# Side-chain changes in a minibinder against an Rrf2 family regulator

The starting design was a helical, 68-residue minibinder directed at an Rrf2 family transcriptional regulator from Synergistales.

Target sequence: MKLSTKARYGLRAMMCLALAENGKVTMARVISEKEGLPLSYLEQLFAMLKRGGLVRSLKGPSGGYALARPAKEISLAEVITALEGRICIASCEDVAICRPHPASCALKEILDGANEALLAYFQEMTLADFAEIQLEKTAATLRAAEVSH

Starting binder sequence: MTQEELLKEFLKEDDLKELEKAAKKGKKSAEKKFSEIMKKRGFVPNEEYQELFRYAWFYFATNGGNKQ

Modelled complex:
Amino acid sequence: MKLSTKARYGLRAMMCLALAENGKVTMARVISEKEGLPLSYLEQLFAMLKRGGLVRSLKGPSGGYALARPAKEISLAEVITALEGRICIASCEDVAICRPHPASCALKEILDGANEALLAYFQEMTLADFAEIQLEKTAATLRAAEVSH
Amino acid sequence: MTQEELLKEFLKEDDLKELEKAAKKGKKSAEKKFSEIMKKRGFVPNEEYQELFRYAWFYFATNGGNKQ
Repeated sequence: MKLSTKARYGLRAMMCLALAENGKVTMARVISEKEGLPLSYLEQLFAMLKRGGLVRSLKGPSGGYALARPAKEISLAEVITALEGRICIASCEDVAICRPHPASCALKEILDGANEALLAYFQEMTLADFAEIQLEKTAATLRAAEVSH
Repeated sequence: MTQEELLKEFLKEDDLKELEKAAKKGKKSAEKKFSEIMKKRGFVPNEEYQELFRYAWFYFATNGGNKQ
């Protein structure tokens, strides 16, 4: 599995909404300026995320986006799925013909187990977790820079 | 930790108030003010302080824009 630019940028955008406190509407331009993401692309990502039920929008010149649910209730798996579809290392359905009897295939069982493990990893991590990890890493970097100076 | 806790660890309260005012005018105004604050403290901006600026800008731009 390789996460696309779409999923990576979408995760960063959603983390920014998680940073912006519960219920607050954040302009896409502000996120674009913070993360260095192209504004028009960010708007496309938010359209997809809104269709996925993960964000809500407020229209108008002072409009923007907010999380549809608390950040602690939105998993990374939900964000990735809304932008990429199924979370999958590999699927036997991606090949035209692999084996005539897939029910007896040990490789299919192994790959299904790996796909389940990957999905479970992203399901257990929330946008709140992501935001906290990012803030802690930023603080640690700043503290290290002060010590080494 | 929270964004506010991050900012208060590295910036003085008076400087945060000045940055908040500048952020209401936009990112360039906030960046100019931040550079002035760092210069007064005898520091040249580096990547770590630029990262701090990006979090300060985001915090005040979202909270300052949502005060009603």

The binder's first helix lay along the target's C-terminal helix, with binder Leu6 and Phe10 covering the stretch from target Thr138 to Glu146. The binder's fourth helix ran from that stretch to the loop around target Lys24, placing binder Phe58 among target Cys16, Leu19, Thr26, Val30 and Lys34.

All structures, and all gains, losses and ties in binding, were computed rather than measured. Each design was made from, and compared with, the best one up to that point, called the working design.

## Phe10Tyr and Leu52Gln

With Phe10Tyr and Leu52Gln, predicted affinity was sharply lowered. Binder Phe10 had packed against target Ala139, Leu142, Arg143 and Glu146, and binder Leu52 against the same leucine. The variant had no reliable pose, possibly because both changes brought polar groups to a hydrophobic contact.

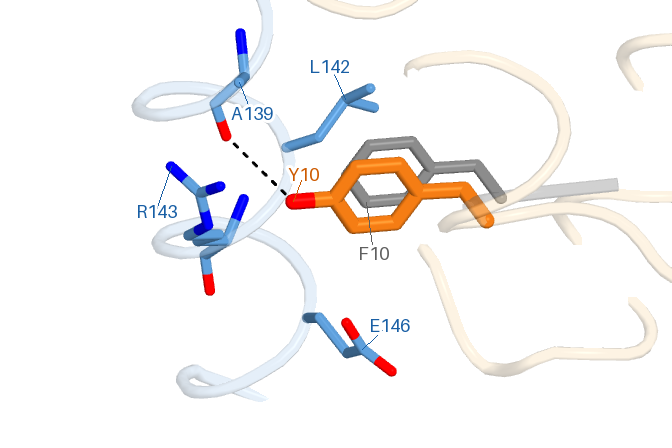
Phe10Tyr beside target Ala139, Leu142, Arg143 and Glu146, with the old side chain gray, the new one orange and target residues blue. In every panel, a dashed line is a polar contact in that particular model; the description keeps to bonds found in a majority of the models.

## Phe10Tyr and Asn66Asp

Computed affinity following Phe10Tyr and Asn66Asp decreased steeply, and the binder could not be placed with confidence. Binder Asn66 had touched target Lys24, which ought to suit an aspartate, so suspicion fell on the recurring tyrosine and its added hydroxyl.

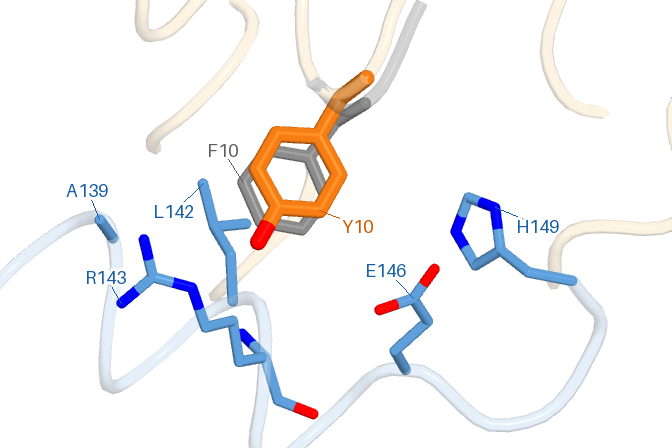
Phe10Tyr with target Ala139, Leu142, Arg143, Glu146 and His149.

## Tyr55Phe and Ala61Glu

Given Tyr55Phe and Ala61Glu, the variant was expected to roughly equal the working design. Binder residue 55 kept target Leu135 but lost Lys34 and Thr138. Binder Glu61 retained the alanine's contact with target Val30 and added a salt bridge to Arg29. Gains and losses may have cancelled, and neither change was kept.

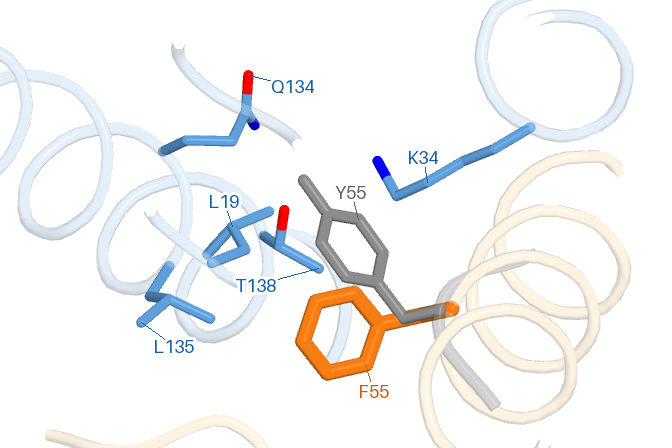
Tyr55Phe among target Leu19, Lys34, Gln134, Leu135 and Thr138.

## Phe43Ile and Gly65His

Phe43Ile and Gly65His were evaluated together, and the prediction was favorable. Binder residue 43 made no lasting target contact in either form. Binder Gly65 had made none either, but the histidine packed against target Val25, Met27 and Ser62 and hydrogen-bonded to the backbone of target Ser62 and Gly63. Binder Tyr49 also gained contact with target Leu142 and a hydrogen bond to Glu146. The histidine's reach into unused loops was the likelier benefit, and both changes entered the working design.

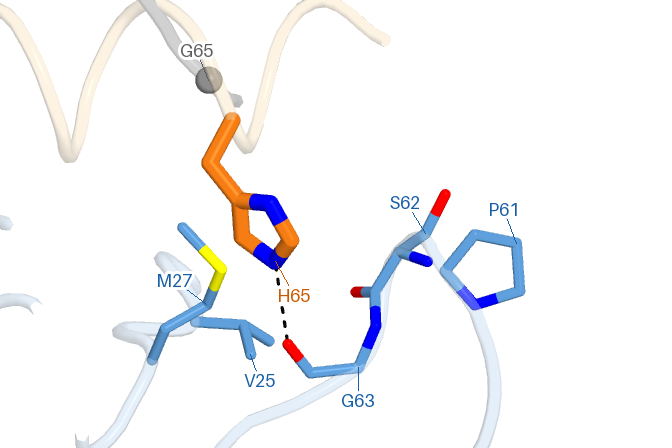
Gly65His beside target Val25, Met27, Pro61, Ser62 and Gly63.

## Arg41Asn and His65Gln

With Arg41Asn and His65Gln, predicted affinity was lowered. Binder Arg41 had formed a salt bridge with target Glu146, which the shorter, neutral asparagine lost. Binder Gln65 touched target Thr26 and hydrogen-bonded to the Met27 backbone, but gave up Val25, Ser62 and Gly63. Either loss could explain the decline.

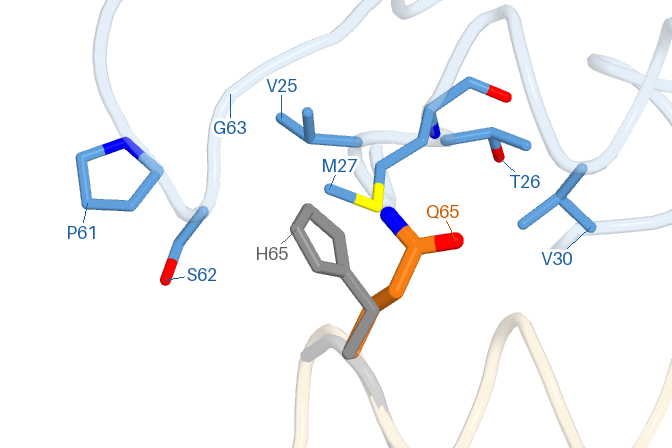
His65Gln with target Val25, Thr26, Met27, Ser62 and Gly63.

## Phe10Arg and Tyr49Asn

Modelled affinity following Phe10Arg and Tyr49Asn fell greatly, and no dependable pose emerged. The changes removed two binder rings from target Leu142 and Glu146, and the new arginine may also have been repelled by target Arg143.

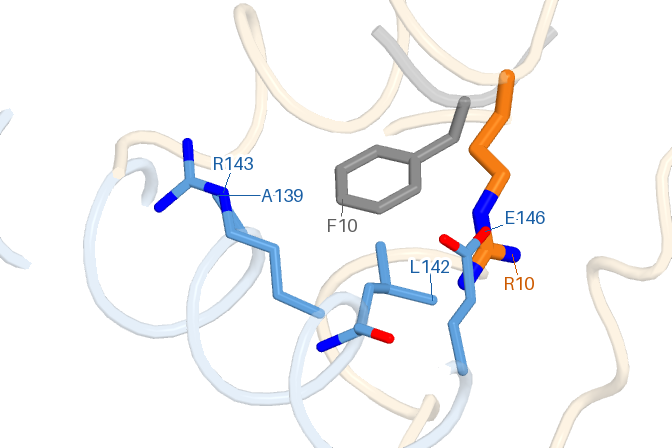
Phe10Arg, overlaid on the working design's pose, with target Ala139, Leu142, Arg143 and Glu146.

## Met1Leu, Phe10Met and Lys27Arg

Given Met1Leu, Phe10Met and Lys27Arg, the variant was expected to fall far short of the working design. Binder Leu1 kept target Leu135 but lost Glu136 and Ala139, while binder Met10 reached only target Leu142. Binder residue 27 still touched target Glu33, but binder Tyr49 lost its hold on target Leu142 and Glu146. Hydrophobic character alone apparently could not preserve the packing.

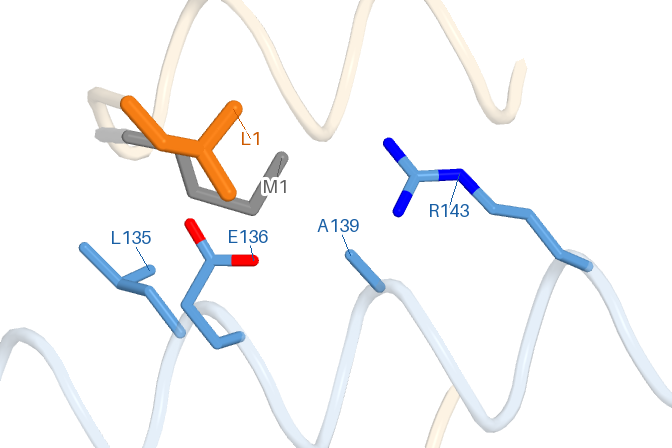
Met1Leu beside target Leu135, Glu136, Ala139 and Arg143.

## Phe10Asp, Ala61Tyr and Thr62Trp

The prediction for Phe10Asp, Ala61Tyr and Thr62Trp was strongly unfavorable, with the pose unresolved. Aspartate replaced binder Phe10's broad packing surface with a small charged group. Binder Ala61 had rested on target Val30 and binder Thr62 had only grazed the target, so two large rings may have crowded that region.

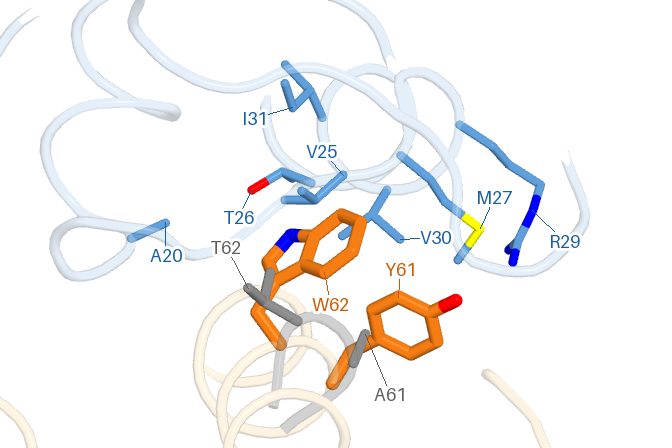
Thr62Trp and Ala61Tyr, overlaid on the working design's pose, near target Ala20, Thr26, Arg29 and Val30.

## Lys27Ile and Tyr49Asn

With Lys27Ile and Tyr49Asn, predicted affinity dropped markedly and the binder's placement became uncertain. Isoleucine removed a positive charge beside target Glu33. Asparagine was probably too short to reproduce binder Tyr49's contacts with target Leu142 and Glu146.

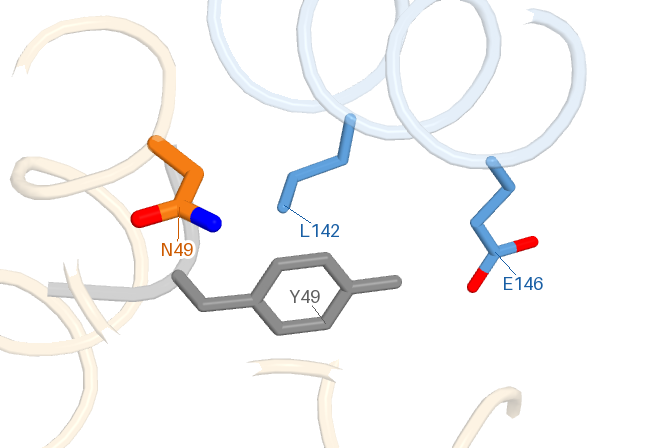
Tyr49Asn, overlaid on the working design's pose, with target Leu142 and Glu146.

## Gln3His and Glu9Asn

Computed affinity following Gln3His and Glu9Asn decreased substantially. Binder His3 still touched target Leu19, but lost the glutamine's hydrogen bond to that residue's backbone and its contact with target Leu135. Binder Asn9 merely brushed target Arg143, where glutamate had made a salt bridge. The first helix thus lost its polar anchors.

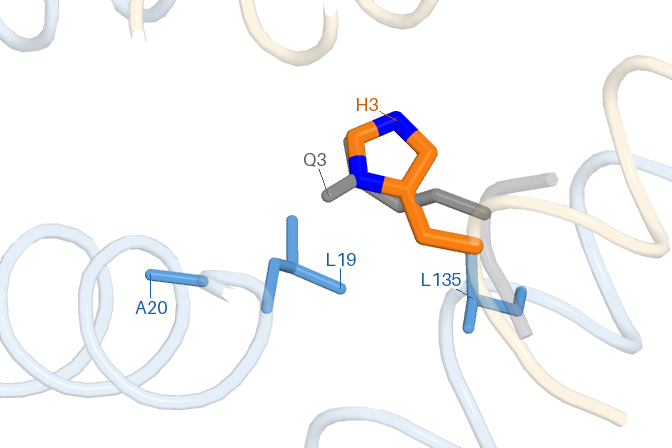
Gln3His beside target Leu19, Ala20 and Leu135.

## Met1Phe and Leu6Val

Given Met1Phe and Leu6Val, the variant was expected to bind far less well, and it had no trustworthy pose. Binder Met1 had covered target Leu135, Glu136 and Ala139, and binder Leu6 had met target Thr138 and Ala139. A rigid ring and a shorter, helix-disfavoring valine may have fitted this surface poorly.

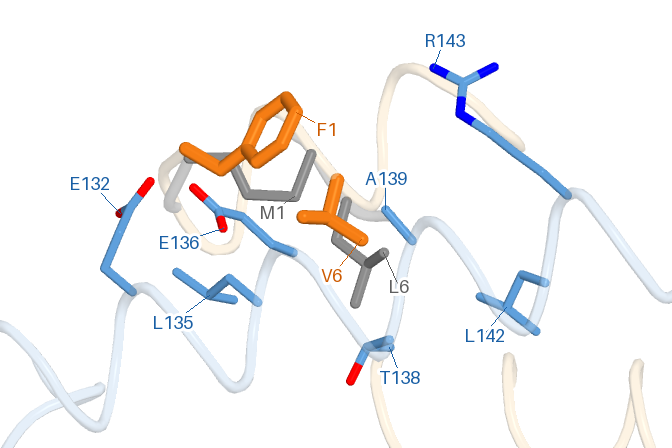
Met1Phe and Leu6Val along target Leu135, Glu136, Thr138 and Ala139.

## Phe10Tyr and Met38Ala

Phe10Tyr with Met38Ala drew a strongly unfavorable prediction and no settled pose. Binder Met38 had no persistent target contact, though it may have supported the fold. Tyrosine at binder position 10 had now fared badly with different partners, suggesting little room for a hydroxyl there.

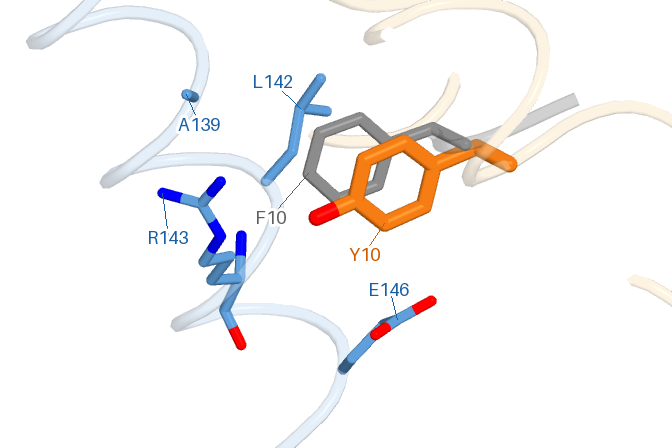
Phe10Tyr against target Ala139, Leu142, Arg143 and Glu146.

## Trp57Tyr, Ala61Met and Thr62Val

With Trp57Tyr, Ala61Met and Thr62Val, predicted affinity was raised. Binder Tyr57 scarcely reached target Glu33, to which the tryptophan had hydrogen-bonded. Binder Met61 stayed on target Val30, and binder Val62 packed against target Lys24 and Thr26, which the threonine had only skimmed. Better nonpolar packing may have outweighed the lost bond, although no change was isolated. All three joined the working design.

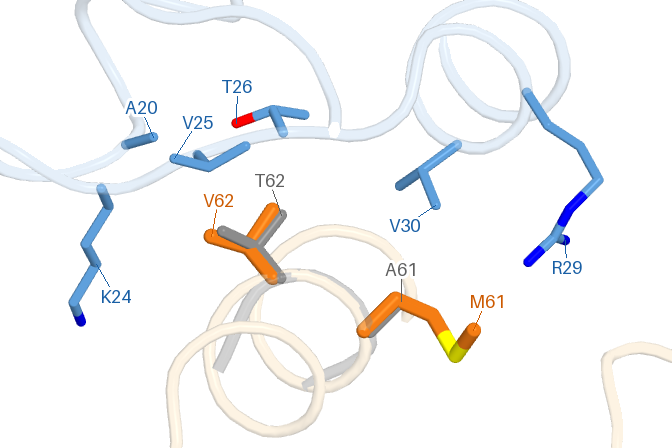
Thr62Val and Ala61Met near target Lys24, Thr26, Arg29 and Val30.

## Gln3Phe, Glu9Arg and Leu52Tyr

Modelled affinity following Gln3Phe, Glu9Arg and Leu52Tyr decreased greatly. Binder Phe3 kept target Leu19 and Leu135 but could not make the backbone hydrogen bond, and binder Tyr52 stayed on target Leu142. Binder Arg9 put a like charge beside target Arg143, which may explain why the adjacent binder Phe10 lost most of its packing.

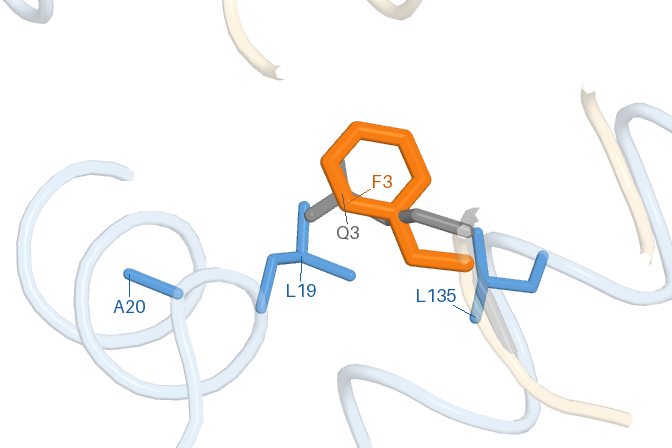
Gln3Phe with target Leu19, Ala20 and Leu135.

## Leu6Met and Phe58Trp

Given Leu6Met and Phe58Trp, the variant was expected to trail the working design by a wide margin, with no clear pose. Tryptophan may have overfilled binder Phe58's pocket around target Cys16, Leu19 and Val30, or methionine may have fitted target Thr138 and Ala139 less snugly than leucine.

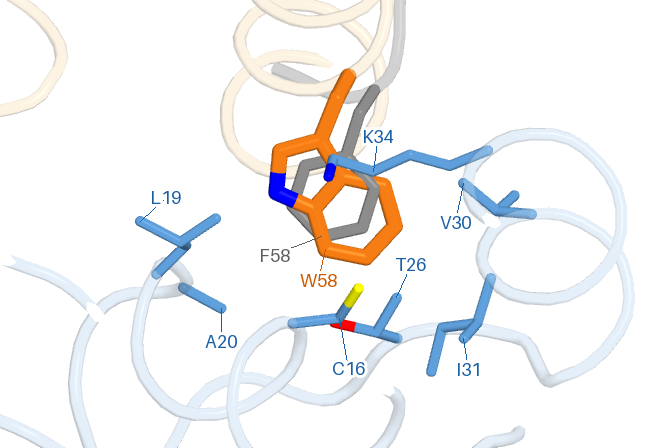
Phe58Trp among target Cys16, Leu19, Thr26, Val30 and Lys34.

## Val44Lys, Phe58Asn and Asn63Glu

Val44Lys, Phe58Asn and Asn63Glu were together predicted to be highly unfavorable, and the complex could not be modelled reliably. Binder Val44 had no stable target contact, and binder Asn63 had hydrogen-bonded to target Lys24. A small, polar asparagine in binder Phe58's largely hydrophobic pocket was the most plausible cause.

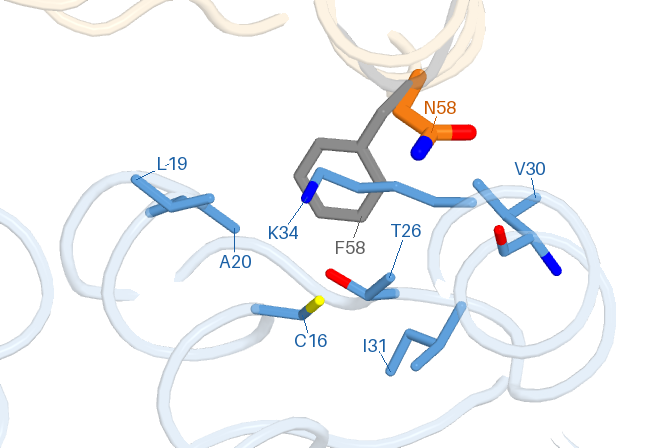
Phe58Asn, overlaid on the working design's pose, among target Cys16, Leu19, Thr26, Val30 and Lys34.

## Glu9Val, Met61Phe and Val62Ile

With Glu9Val, Met61Phe and Val62Ile, predicted affinity fell steeply and the pose was left in doubt. Valine at binder position 9 could not form the salt bridge to target Arg143. The other changes added bulk against target Val30, Lys24 and Thr26, where space may have been limited.

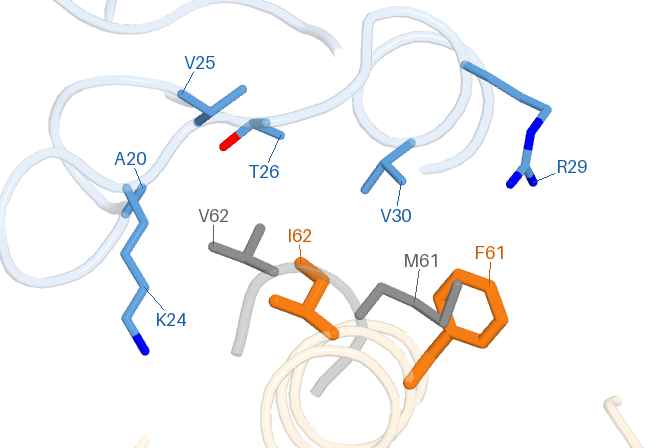
Val62Ile and Met61Phe near target Lys24, Thr26, Arg29 and Val30.

## Tyr49Phe and Asn63Glu

Computed affinity following Tyr49Phe and Asn63Glu was essentially maintained. Binder Phe49 lost the hydrogen bond to target Glu146 but packed against it and Leu142, suggesting that the ring mattered more than its hydroxyl. Binder Glu63 turned the hydrogen bond with target Lys24 into a salt bridge. Neither change was carried forward.

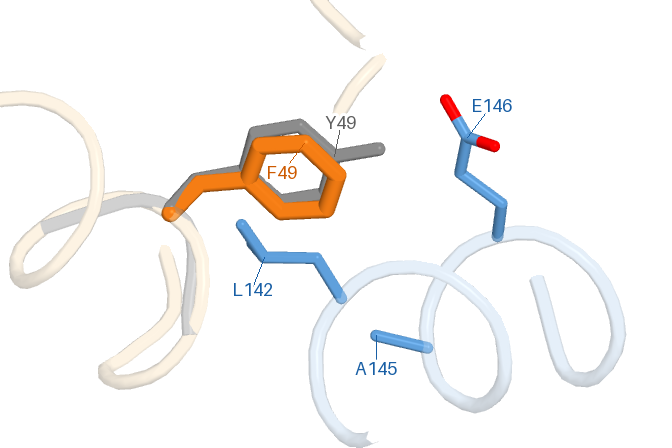
Tyr49Phe beside target Leu142, Ala145 and Glu146.

## Arg54Gly, Phe58Asn and Asn63Glu

Given Arg54Gly, Phe58Asn and Asn63Glu, the variant was expected to bind much more weakly, and no convincing pose was found. Binder Arg54 had only brushed target Lys34, though glycine could have destabilized the helix. Since Asn63Glu had been tolerated alongside Tyr49Phe, the loss of binder Phe58 was again the leading suspect.

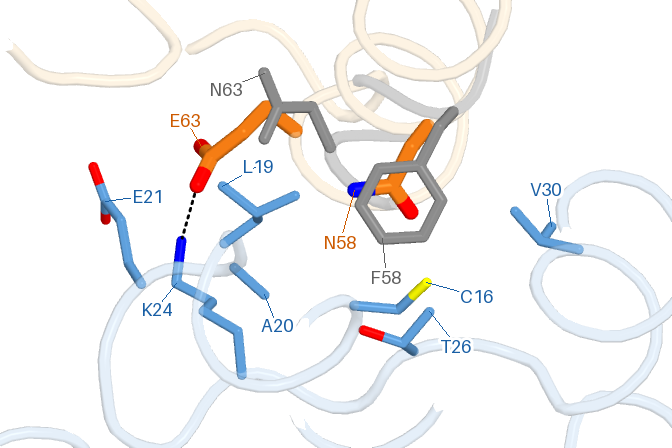
Phe58Asn and Asn63Glu with target Cys16, Leu19, Lys24, Thr26 and Val30.

## The resulting design and the target's preferences

The best design carried Phe43Ile, Trp57Tyr, Ala61Met, Thr62Val and Gly65His. It had a confidently modelled interface and was predicted to bind far better than the starting design.

Resulting binder sequence: MTQEELLKEFLKEDDLKELEKAAKKGKKSAEKKFSEIMKKRGIVPNEEYQELFRYAYFYFMVNGHNKQ

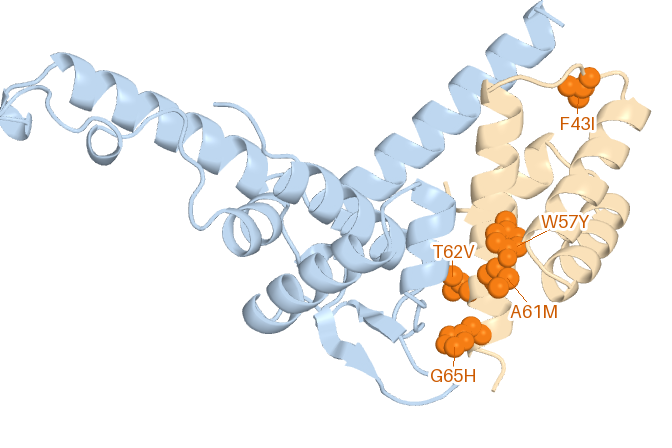
The whole complex, with the target pale blue, the binder pale orange and side chains that differ from the start as orange spheres.

Because changes always came in groups, preferences at single positions remained inferences. The predictions favored phenylalanine at binder position 10, against target Ala139 to Glu146, and at binder position 58, in the pocket around target Leu19 and Val30. Every design replacing either fared far worse. They also favored keeping binder Met1, Leu6 and Leu52, and an aromatic ring at binder position 49, along the target's C-terminal helix.

The favored polar contacts were binder Gln3 to the backbone of target Leu19, binder Glu9 to target Arg143, and binder Arg41 to target Glu146. Toward the target's loops, the predictions favored histidine at binder position 65 and moderately sized nonpolar residues, methionine and valine, at 61 and 62. They argued against large rings at those two positions, a positive charge facing target Arg143, and small polar side chains in place of the binder's interface aromatics.